Engineer: One isoleucine stands out on this target, a lipocalin-like domain-containing protein from Gammaproteobacteria. It sits in a loop, and five side chains of the starting nanobody gather on it. Here are the two chains.

Target: MKANDLYGTWRLRSFKHTVLESGIESNIMGNQPQGAITFTQDHCVTVIITAERQHQIAENETDIREKLLYENMMAYMGRFVLHDDLCDFYIDIAWKPAWVGLQLQRKITLQDDILTIDTLPQLGIDGKRITAKLVWQKQPTPSL
Starting nanobody: EVQLVESGGGLVQAGGSLRLSCVASGIDFSDLILAWYRQPPGNERDWVATIFTGGTLYADSVKGRFTVSRDNAKNTLYLQMNSLEPEDTATYYCWDYWTQIWGQGTLVTVSS

Computed backbone of the complex, before any changes:
């Protein structure tokens, strides 16, 4: 796979976590997450993901609602370097400051217009190891 | 740059108590998911406890004896360890979920 195969915009189709110890999968962004990943010829990558909207009108408390929205999204950009099926993301701008300056390695697989991005195993909040699999579909080029 | 520095380890008798500290720098402490792990001599690192905005989580082996807490004004994570047992002997590490960065560790030895 070459970088030229990545250029363009891809729309998110699924976002799953797998707990390695149990094999349990979950749709941590819901069944219908929204997102886009764009790779550009100047070797930039931009990612925006929002979780499936959950309608919760139990209480009109702005601080709680804003925190939940912030916790259920991702937004970052940086540079990418592709070597075969491994892609390194160098994060320059992110919605969470702790992500700025990270180097994230992803395994990518391309079949037709479907791009699959797998994370390496990492520790979850309960000490169990998790991986994530994001499935993206190529967005058609707009007619002008 | 993210840095995590543990302190407060030492020698304590079984049944005793000890409080560990982890000072964080280079990160926004208000949005952290922070954890304690421990590595017994000759073994793998084991998860101990996690603190995040929504609450705390504990490994079964320490539940009821250990308490994790934080002081945002001091950028410090704490682990209060009570009713210590010889099996609690380990090097204790703090860890940040977002950066996946480890501290250097602090040794706790629990003697009979």
């Amino acid at each position: 796979m070459k970088a030229n195969d990545l250029y363009g915009t891809w729309r998110l189709r699924s976002f799953k976590h797998t707990v390695l110890e149990s094999g349990i999968e979950s749709n941590i962004m819901g069944n219908q997450p929204q997102g886009a990943i764009t790779f550009t010829q100047d070797h930039c990558v931009t990612v925006i993901i929002t979780a499936e909207r959950q309608h919760q009108i139990a209480e009109n408390e702005t601080d709680i609602r804003e925190k939940l929205l912030y916790e259920n999204m991702m937004a970052y950009m940086g540079r990418f370097v592709l070597h075969d099926d491994l892609c390194d993301f160098y994060i320059d701008i992110a919605w969470k400051p702790a992500w700025v300056g990270l180097q994230l390695q992803r395994k990518i697989t391309l079949q037709d217009d479907i791009l699959t991005i797998d994370t390496l195993p990492q520790l979850g909040i309960d000490g169990k190891r998790i991986t994530a699999k994001l499935v993206w579909q190529k967005q058609p080029t707009p007619s002008l | 740059e993210v840095q995590l520095v543990e302190s407060g380890g030492g020698l304590v008798q079984a049944g005793g108590s000890l409080r560990l500290s982890c000072v964080a720098s280079g990160i926004d402490f208000s949005d952290l998911i922070l954890a304690w792990y421990r590595q017994p001599p000759g073994n793998e690192r084991d998860w101990v406890a996690t603190i995040f905005t929504g609450g705390t989580l504990y490994a079964d082996s320490v539940k009821g004896r250990f308490t994790v807490s934080r002081d945002n004004a001091k950028n410090t994570l704490y682990l209060q360890m009570n009713s210590l047992e010889p099996e609690d002997t380990a090097t204790y590490y703090c860890w940040d979920y977002w950066t996946q960065i480890w501290g250097q560790g602090t040794l706790v030895t629990v003697s009979s």

Numbering runs sequentially along each chain, so it won't match the usual antibody schemes. That isoleucine is target I125. What surrounds it?

Analyst: Binder I33, T50, F52, L57 and Y97 all pack against it, and the T50 side chain also hydrogen-bonds to its backbone. Nearby, binder Y37, W95, Q100 and W102 meet target L123, while W98 in CDR3 lies against target K96 and W99. Everything we discuss, structures and gains or losses alike, is a computed estimate; none of it has been measured.

Engineer: Start in CDR2, with T50V.

Analyst: T50V is computed to be unfavorable, so the template keeps T50. Threonine packs on target I125 and hydrogen-bonds to its backbone. Valine is close in size but has no hydroxyl, so it cannot make that bond, which probably accounts for the drop. The variant has no reliable modelled pose, so its new contacts can't be read.

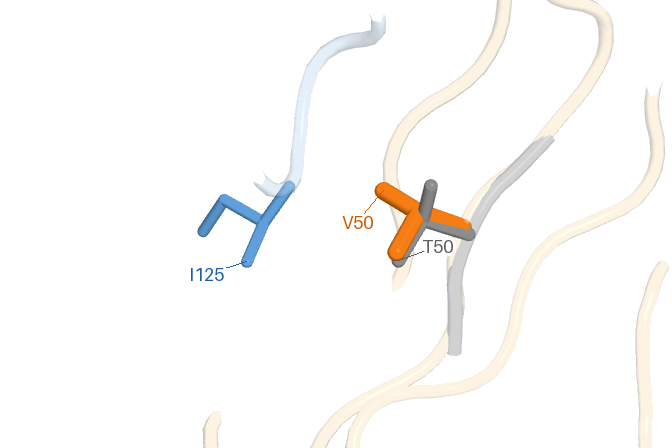
T50V laid onto the earlier design's pose, with the old side chain gray, the new one orange and target I125 blue. Only one of the repeated predictions is pictured each time, with dashes for its possible hydrogen bonds; a bond that most other predictions lack is treated as absent in the text.

Engineer: Next, F52I, also in CDR2.

Analyst: Computed binding goes up, and I52 enters the template. The local contacts don't explain it: F52 packs on target I125, whereas I52 holds no lasting contact. Binder I33 also leaves I125, and L57 leaves target D126. Elsewhere, binder I27 now packs on target P97, Y37 reaches G127, and the backbone of S30 hydrogen-bonds to K67. Those gains may compensate, but that is only a guess.

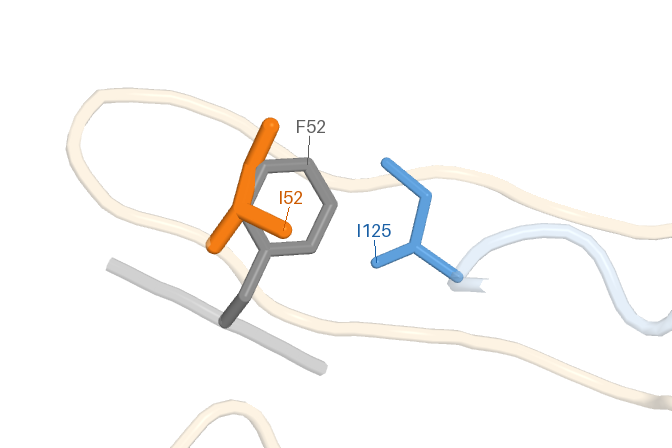
F52I, shown with target I125.

Engineer: Over to CDR3, for T99R.

Analyst: This change is expected to help, and R99 joins the template. T99 only packs on target A98. The arginine side chain hydrogen-bonds to the backbone of both A98 and V100 and packs on L102. A longer, more polar side chain plausibly suits this stretch because it can reach several partners at once. The contacts just gained by I27, S30 and Y37 disappear, yet the prediction still improves.

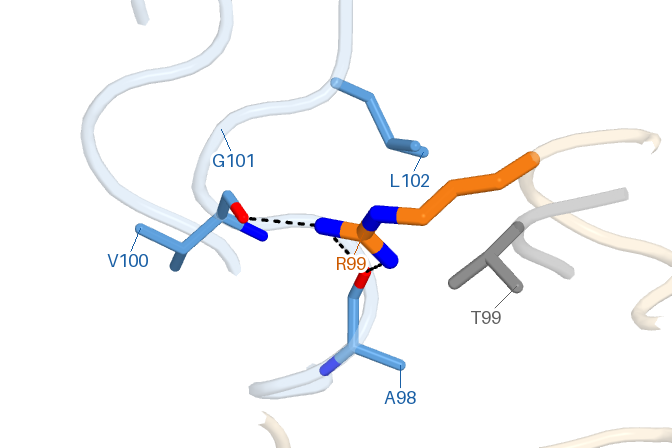
T99R, shown with target A98, V100, G101 and L102.

Engineer: Back to CDR2, at its far end: L57D.

Analyst: The modelled interaction gets much weaker, and L57 stays. Leucine offers target I125 a greasy surface. Aspartate brings a negative charge to that apolar spot, with the acidic target D126 close by, which is a likely reason for the large loss. No trustworthy pose comes out for the variant, so its actual contacts remain unknown.

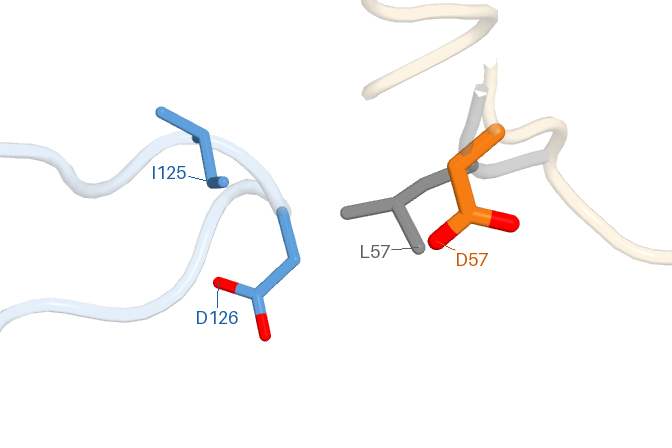
L57D, shown with target I125 and D126.

Engineer: Now four changes in one variant: D28P+S30I in CDR1, G54Q in CDR2 and W98Y in CDR3.

Analyst: Together they are computed to be favorable, and all four go into the template. The clearest new contacts are at position 98. W98 packs on target W99 alone, while Y98 packs on A98, W99 and L102 and hydrogen-bonds to K96. Tyrosine is aromatic and also carries a hydroxyl, which may suit this mixed surface.

In CDR1, P28 packs on target P97, where D28 makes only a marginal contact, and I30 just grazes A98. In CDR2, Q54 lightly meets L68 and E71, and the unchanged T53 gains a hydrogen bond to E71. Since the four arrive together, the gain can't be assigned to any one of them.

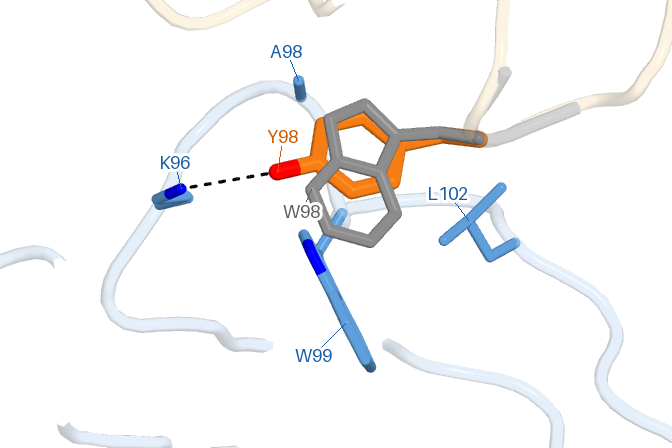
W98Y, one of the four changes, shown with target K96, A98, W99 and L102.

Engineer: Then D31S, in CDR1.

Analyst: Computed binding stays about level, so the template keeps D31. The aspartate packs on target Y70 and hydrogen-bonds to it, but sits near the like-charged E71. Serine gives up Y70, packs on P97 and A98 instead, and its side chain hydrogen-bonds to the backbone of A98. Binder T53 also picks up packing on K67. One set of contacts seems to pay for the other.

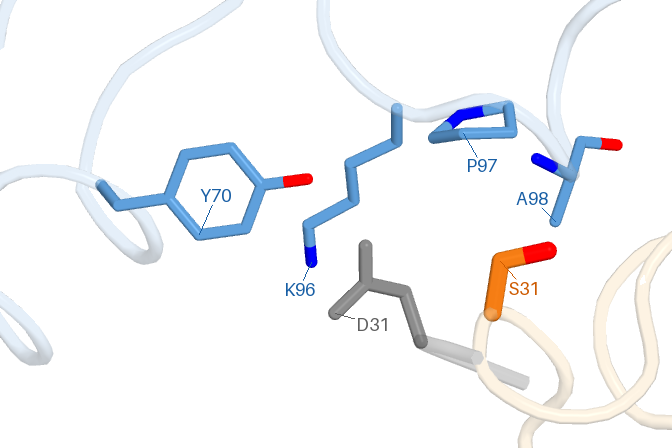
D31S, shown with target Y70, K96, P97 and A98.

Engineer: And Y98E, at the tyrosine that has just come in?

Analyst: It is expected to hurt, and by a lot, so Y98 stays. On paper the glutamate looks well placed: it forms a salt bridge with target K96, hydrogen-bonds to W99 and still packs on A98. What it loses is the packing on W99 and L102. The likely lesson is that one good charge pair doesn't replace a broad aromatic surface here. Binder P28 also leaves P97, and R99 drops its bond to the backbone of V100.

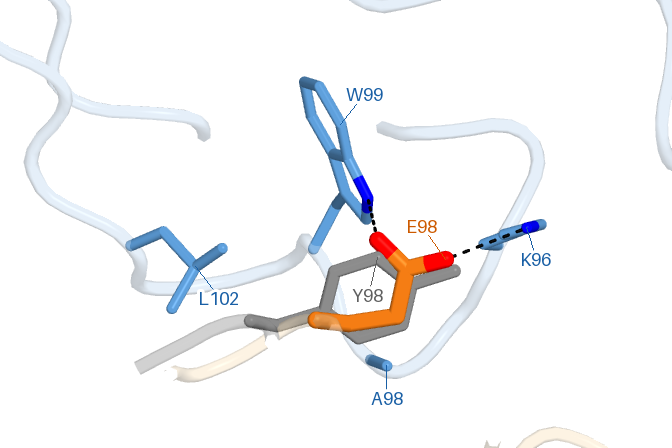
Y98E, shown with target K96, A98, W99 and L102.

Engineer: Return to position 52, with I52Y.

Analyst: The modelled interaction gets stronger, and the template takes Y52. I52 has no lasting target contact; the tyrosine packs on I125, and binder Y97 now also packs on L123. The larger aromatic ring probably helps by covering the isoleucine again. That can't be the whole story, though, because F52 packed there too, and replacing it with isoleucine was also predicted to be an improvement. Phenylalanine and tyrosine are never compared directly in the same template.

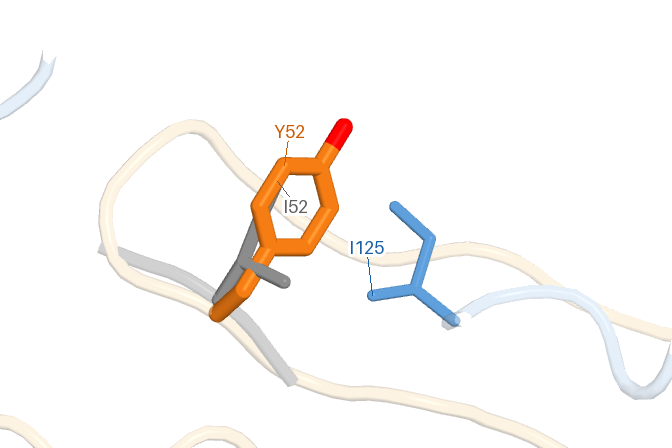
I52Y, shown with target I125.

Engineer: Position 31 again, this time D31R.

Analyst: Computed binding goes down sharply, and D31 remains. In the present template the aspartate hydrogen-bonds to target Y70 and packs on both Y70 and K96. The arginine settles on nothing. Its positive charge near the equally positive K96 is a plausible cause. The losses spread, too: P28 comes off P97, T53 loses its hydrogen bond to E71, and Y98 loses the one to K96.

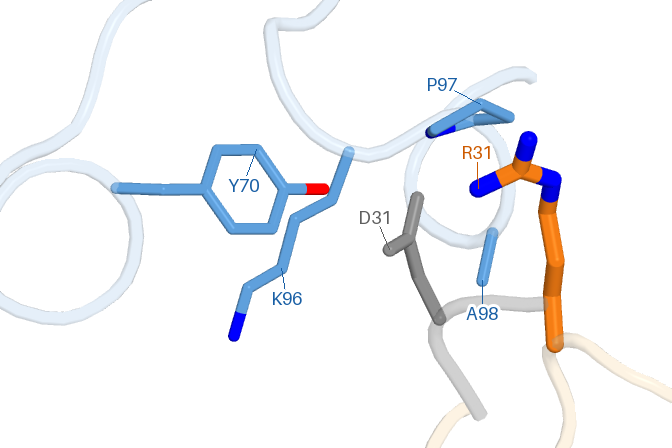
D31R, shown with target Y70, K96, P97 and A98.

Engineer: What about Q100E, in CDR3?

Analyst: That one is computed to be unfavorable, and Q100 stays. The glutamine side chain hydrogen-bonds to the backbone of target L123 and packs on Q122 and L123. Glutamate is almost the same size but charged, and it keeps only slight contact with those two residues. The lost hydrogen bond is the likeliest reason.

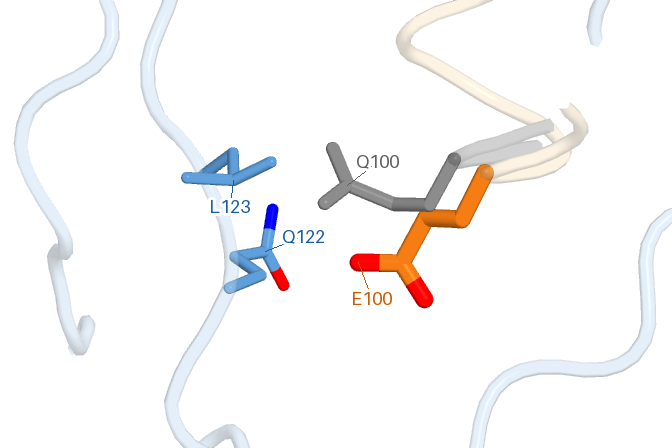
Q100E, shown with target Q122 and L123.

Engineer: Another four-part variant: L32Y in CDR1, T50E+L57V in CDR2 and R99Y in CDR3.

Analyst: The combination is expected to hurt badly, and none of it is carried forward. It puts at risk T50's hydrogen bond to the I125 backbone, L57's packing on I125, and R99's bonds to the backbone of A98 and V100. L32 has little to lose, as it only brushes A98. The model gives no dependable pose, so which change does the damage stays open.

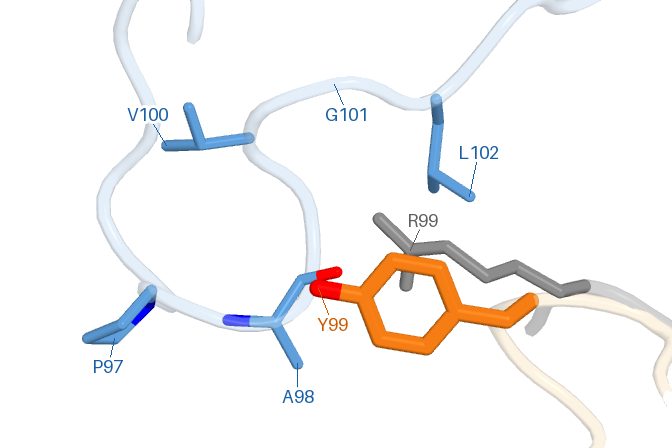
R99Y, one of the four changes, laid onto the earlier design's pose, with target P97, A98, V100, G101 and L102.

Engineer: L57S, then, on its own.

Analyst: The modelled interaction gets far weaker, and L57 is kept. Serine is small and polar, and it hardly meets target I125, where leucine packs firmly. Two contacts appear elsewhere: binder Y37 packs on G127, and the W47 side chain hydrogen-bonds to the backbone of I125. They don't rescue the prediction, which suggests that the greasy bulk at position 57 matters a great deal.

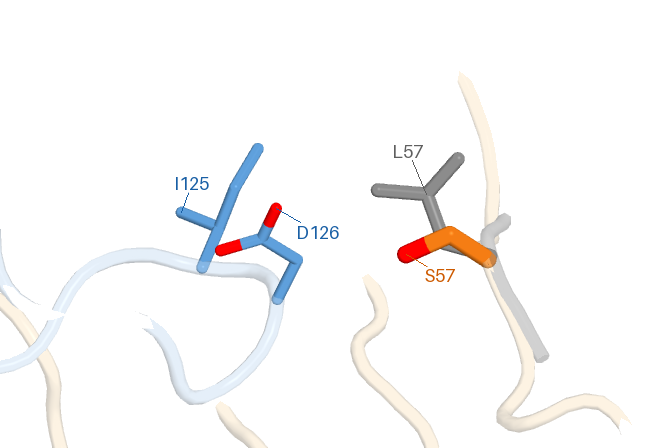
L57S, shown with target I125 and D126.

Engineer: Next, P28R+D31Y in CDR1 with T50D in CDR2 and Y97K in CDR3.

Analyst: Computed binding drops steeply, and the template is unchanged. All four original residues touch the target: P28 on P97, D31 on Y70 and K96, T50 on I125, and Y97 on L123, G124 and I125. The variant has no pose worth reading, so neither the new contacts nor the share of blame for each change can be given.

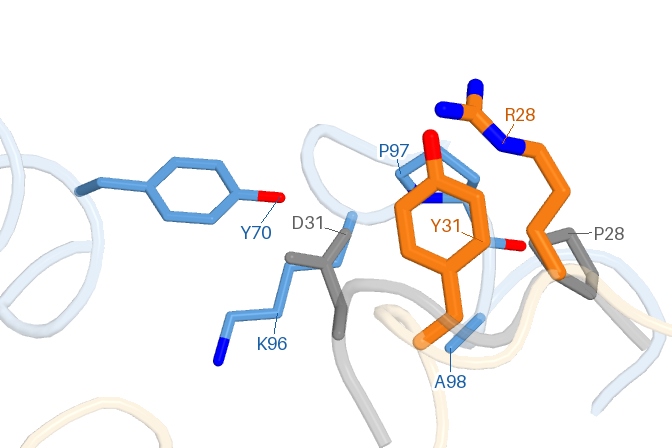
P28R and D31Y, two of the four changes, laid onto the earlier design's pose, with target Y70, K96, P97 and A98.

Engineer: D31S once more, now that the template carries Y52?

Analyst: This time it is computed to be unfavorable, so D31 stays. In the earlier template, serine found new partners at P97 and A98. Here it merely skims A98, while the aspartate's contacts with Y70 and K96 are lost. Binder Y97 also stops packing on L123. With little gained in return, a weaker prediction makes sense. The same change can score differently once its surroundings shift.

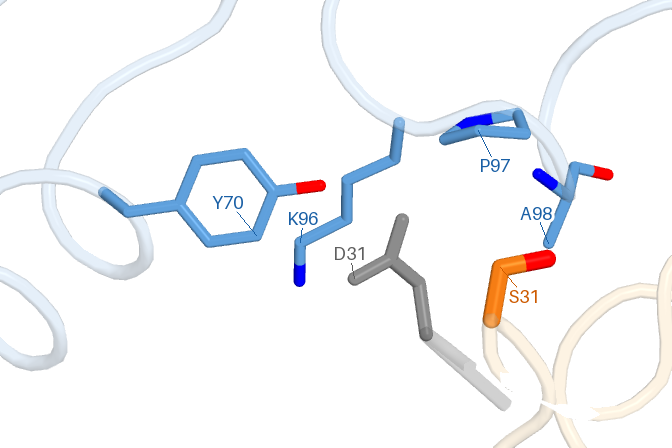
D31S in the later template, shown with target Y70, K96, P97 and A98.

Engineer: In CDR3, try Y97W.

Analyst: It is expected to hurt, and Y97 is retained. Tryptophan still packs on target G124 and I125, and its side chain gains a hydrogen bond to the backbone of L123, but it no longer packs on L123. Perhaps the bulkier ring fits less well; the contacts alone don't settle it.

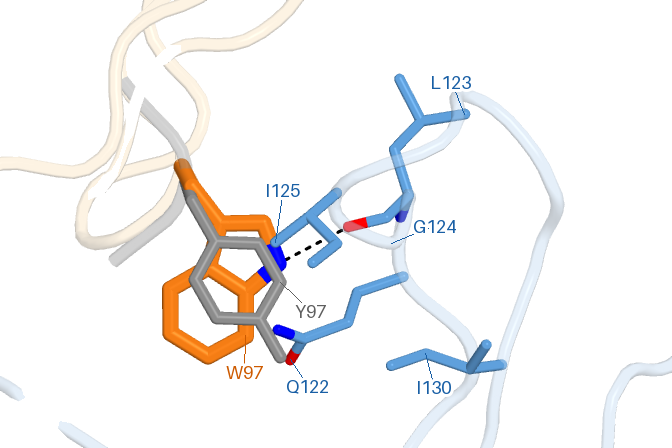
Y97W, shown with target Q122, L123, G124, I125 and I130.

Engineer: And D31E+Y52K+Y98I+R99P, spanning all three loops?

Analyst: The modelled interaction gets much weaker, and nothing is adopted. The residues replaced include Y52, which packs on I125, Y98, which bonds to K96 and packs around W99, and R99, which bonds to the backbone of A98 and V100. Isoleucine has no hydroxyl or aromatic ring, and proline can't offer arginine's side-chain bonds. Still, without a credible pose, the loss belongs to the set as a whole.

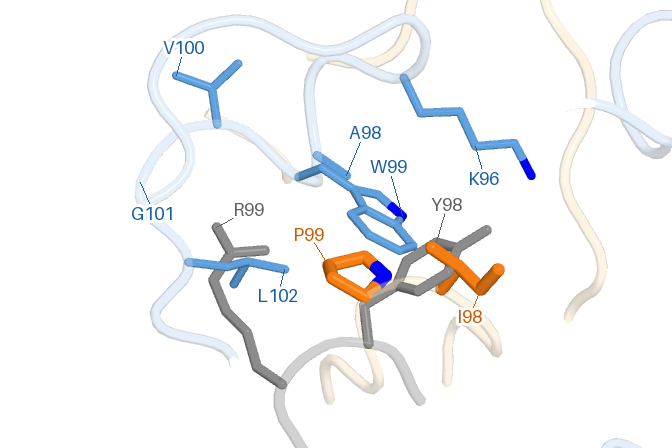
Y98I and R99P, two of the four changes, shown with target K96, A98, W99, V100, G101 and L102.

Engineer: Last on my list is P28D, which puts the starting residue back.

Analyst: Computed binding barely moves, so the template keeps P28. Aspartate packs on target P97 just as proline does, which fits the neutral result. It also hints that proline added little to the gain it arrived with, at least as judged in this later template.

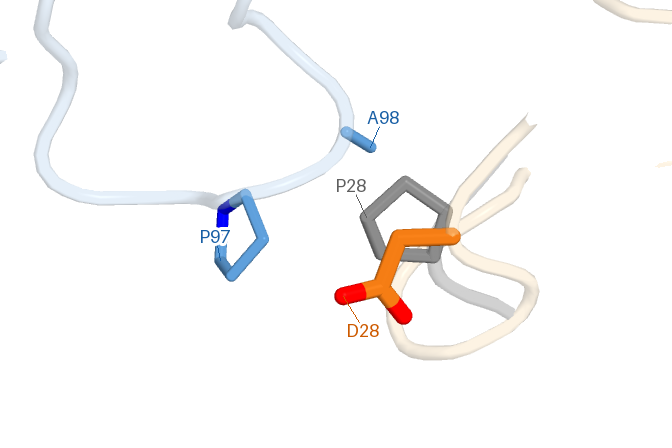
P28D, shown with target P97 and A98.

Engineer: So where does the template end up?

Analyst: The best design is the one carrying P28, I30, Y52, Q54, Y98 and R99. Its computed binding is far better than the starting nanobody's, and its interface is modelled with confidence.

Final nanobody: EVQLVESGGGLVQAGGSLRLSCVASGIPFIDLILAWYRQPPGNERDWVATIYTQGTLYADSVKGRFTVSRDNAKNTLYLQMNSLEPEDTATYYCWDYYRQIWGQGTLVTVSS

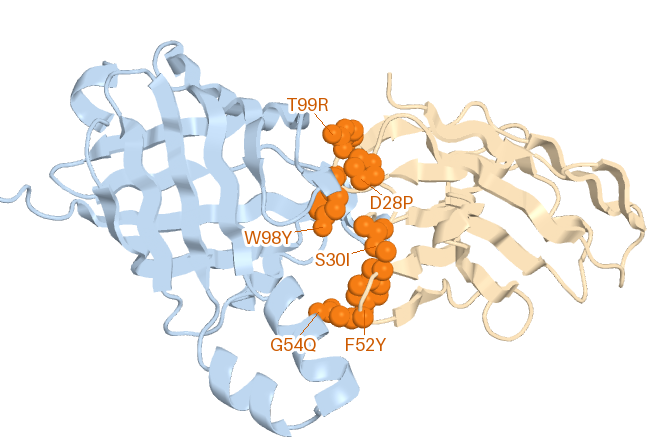
The whole final complex, with the target pale blue, the binder pale orange and the side chains that differ from the start as orange spheres.

Engineer: What does this target want from a binder?

Analyst: Around target I125, the predictions favor leucine at binder position 57: serine and aspartate each cost a lot there. They favor threonine at 50, whose side chain both packs and hydrogen-bonds; valine alone hurts, while the acids were seen only in combinations. Tyrosine is the best choice seen at 52, though the route through isoleucine leaves the reason uncertain.

Along target K96 to L102, they favor tyrosine at 98 and arginine at 99. The arginine's benefit was isolated; tyrosine's advantage over tryptophan was not. Next to L123, glutamine at 100 and tyrosine at 97 do better than glutamate and tryptophan. Aspartate at 31 suits Y70 and K96, although serine matched it in one template. Position 28 tolerates proline or aspartate.

What to avoid is a polar or charged replacement for L57, a positive charge at 31 beside K96, and giving up the aromatic ring at 98 for a single salt bridge.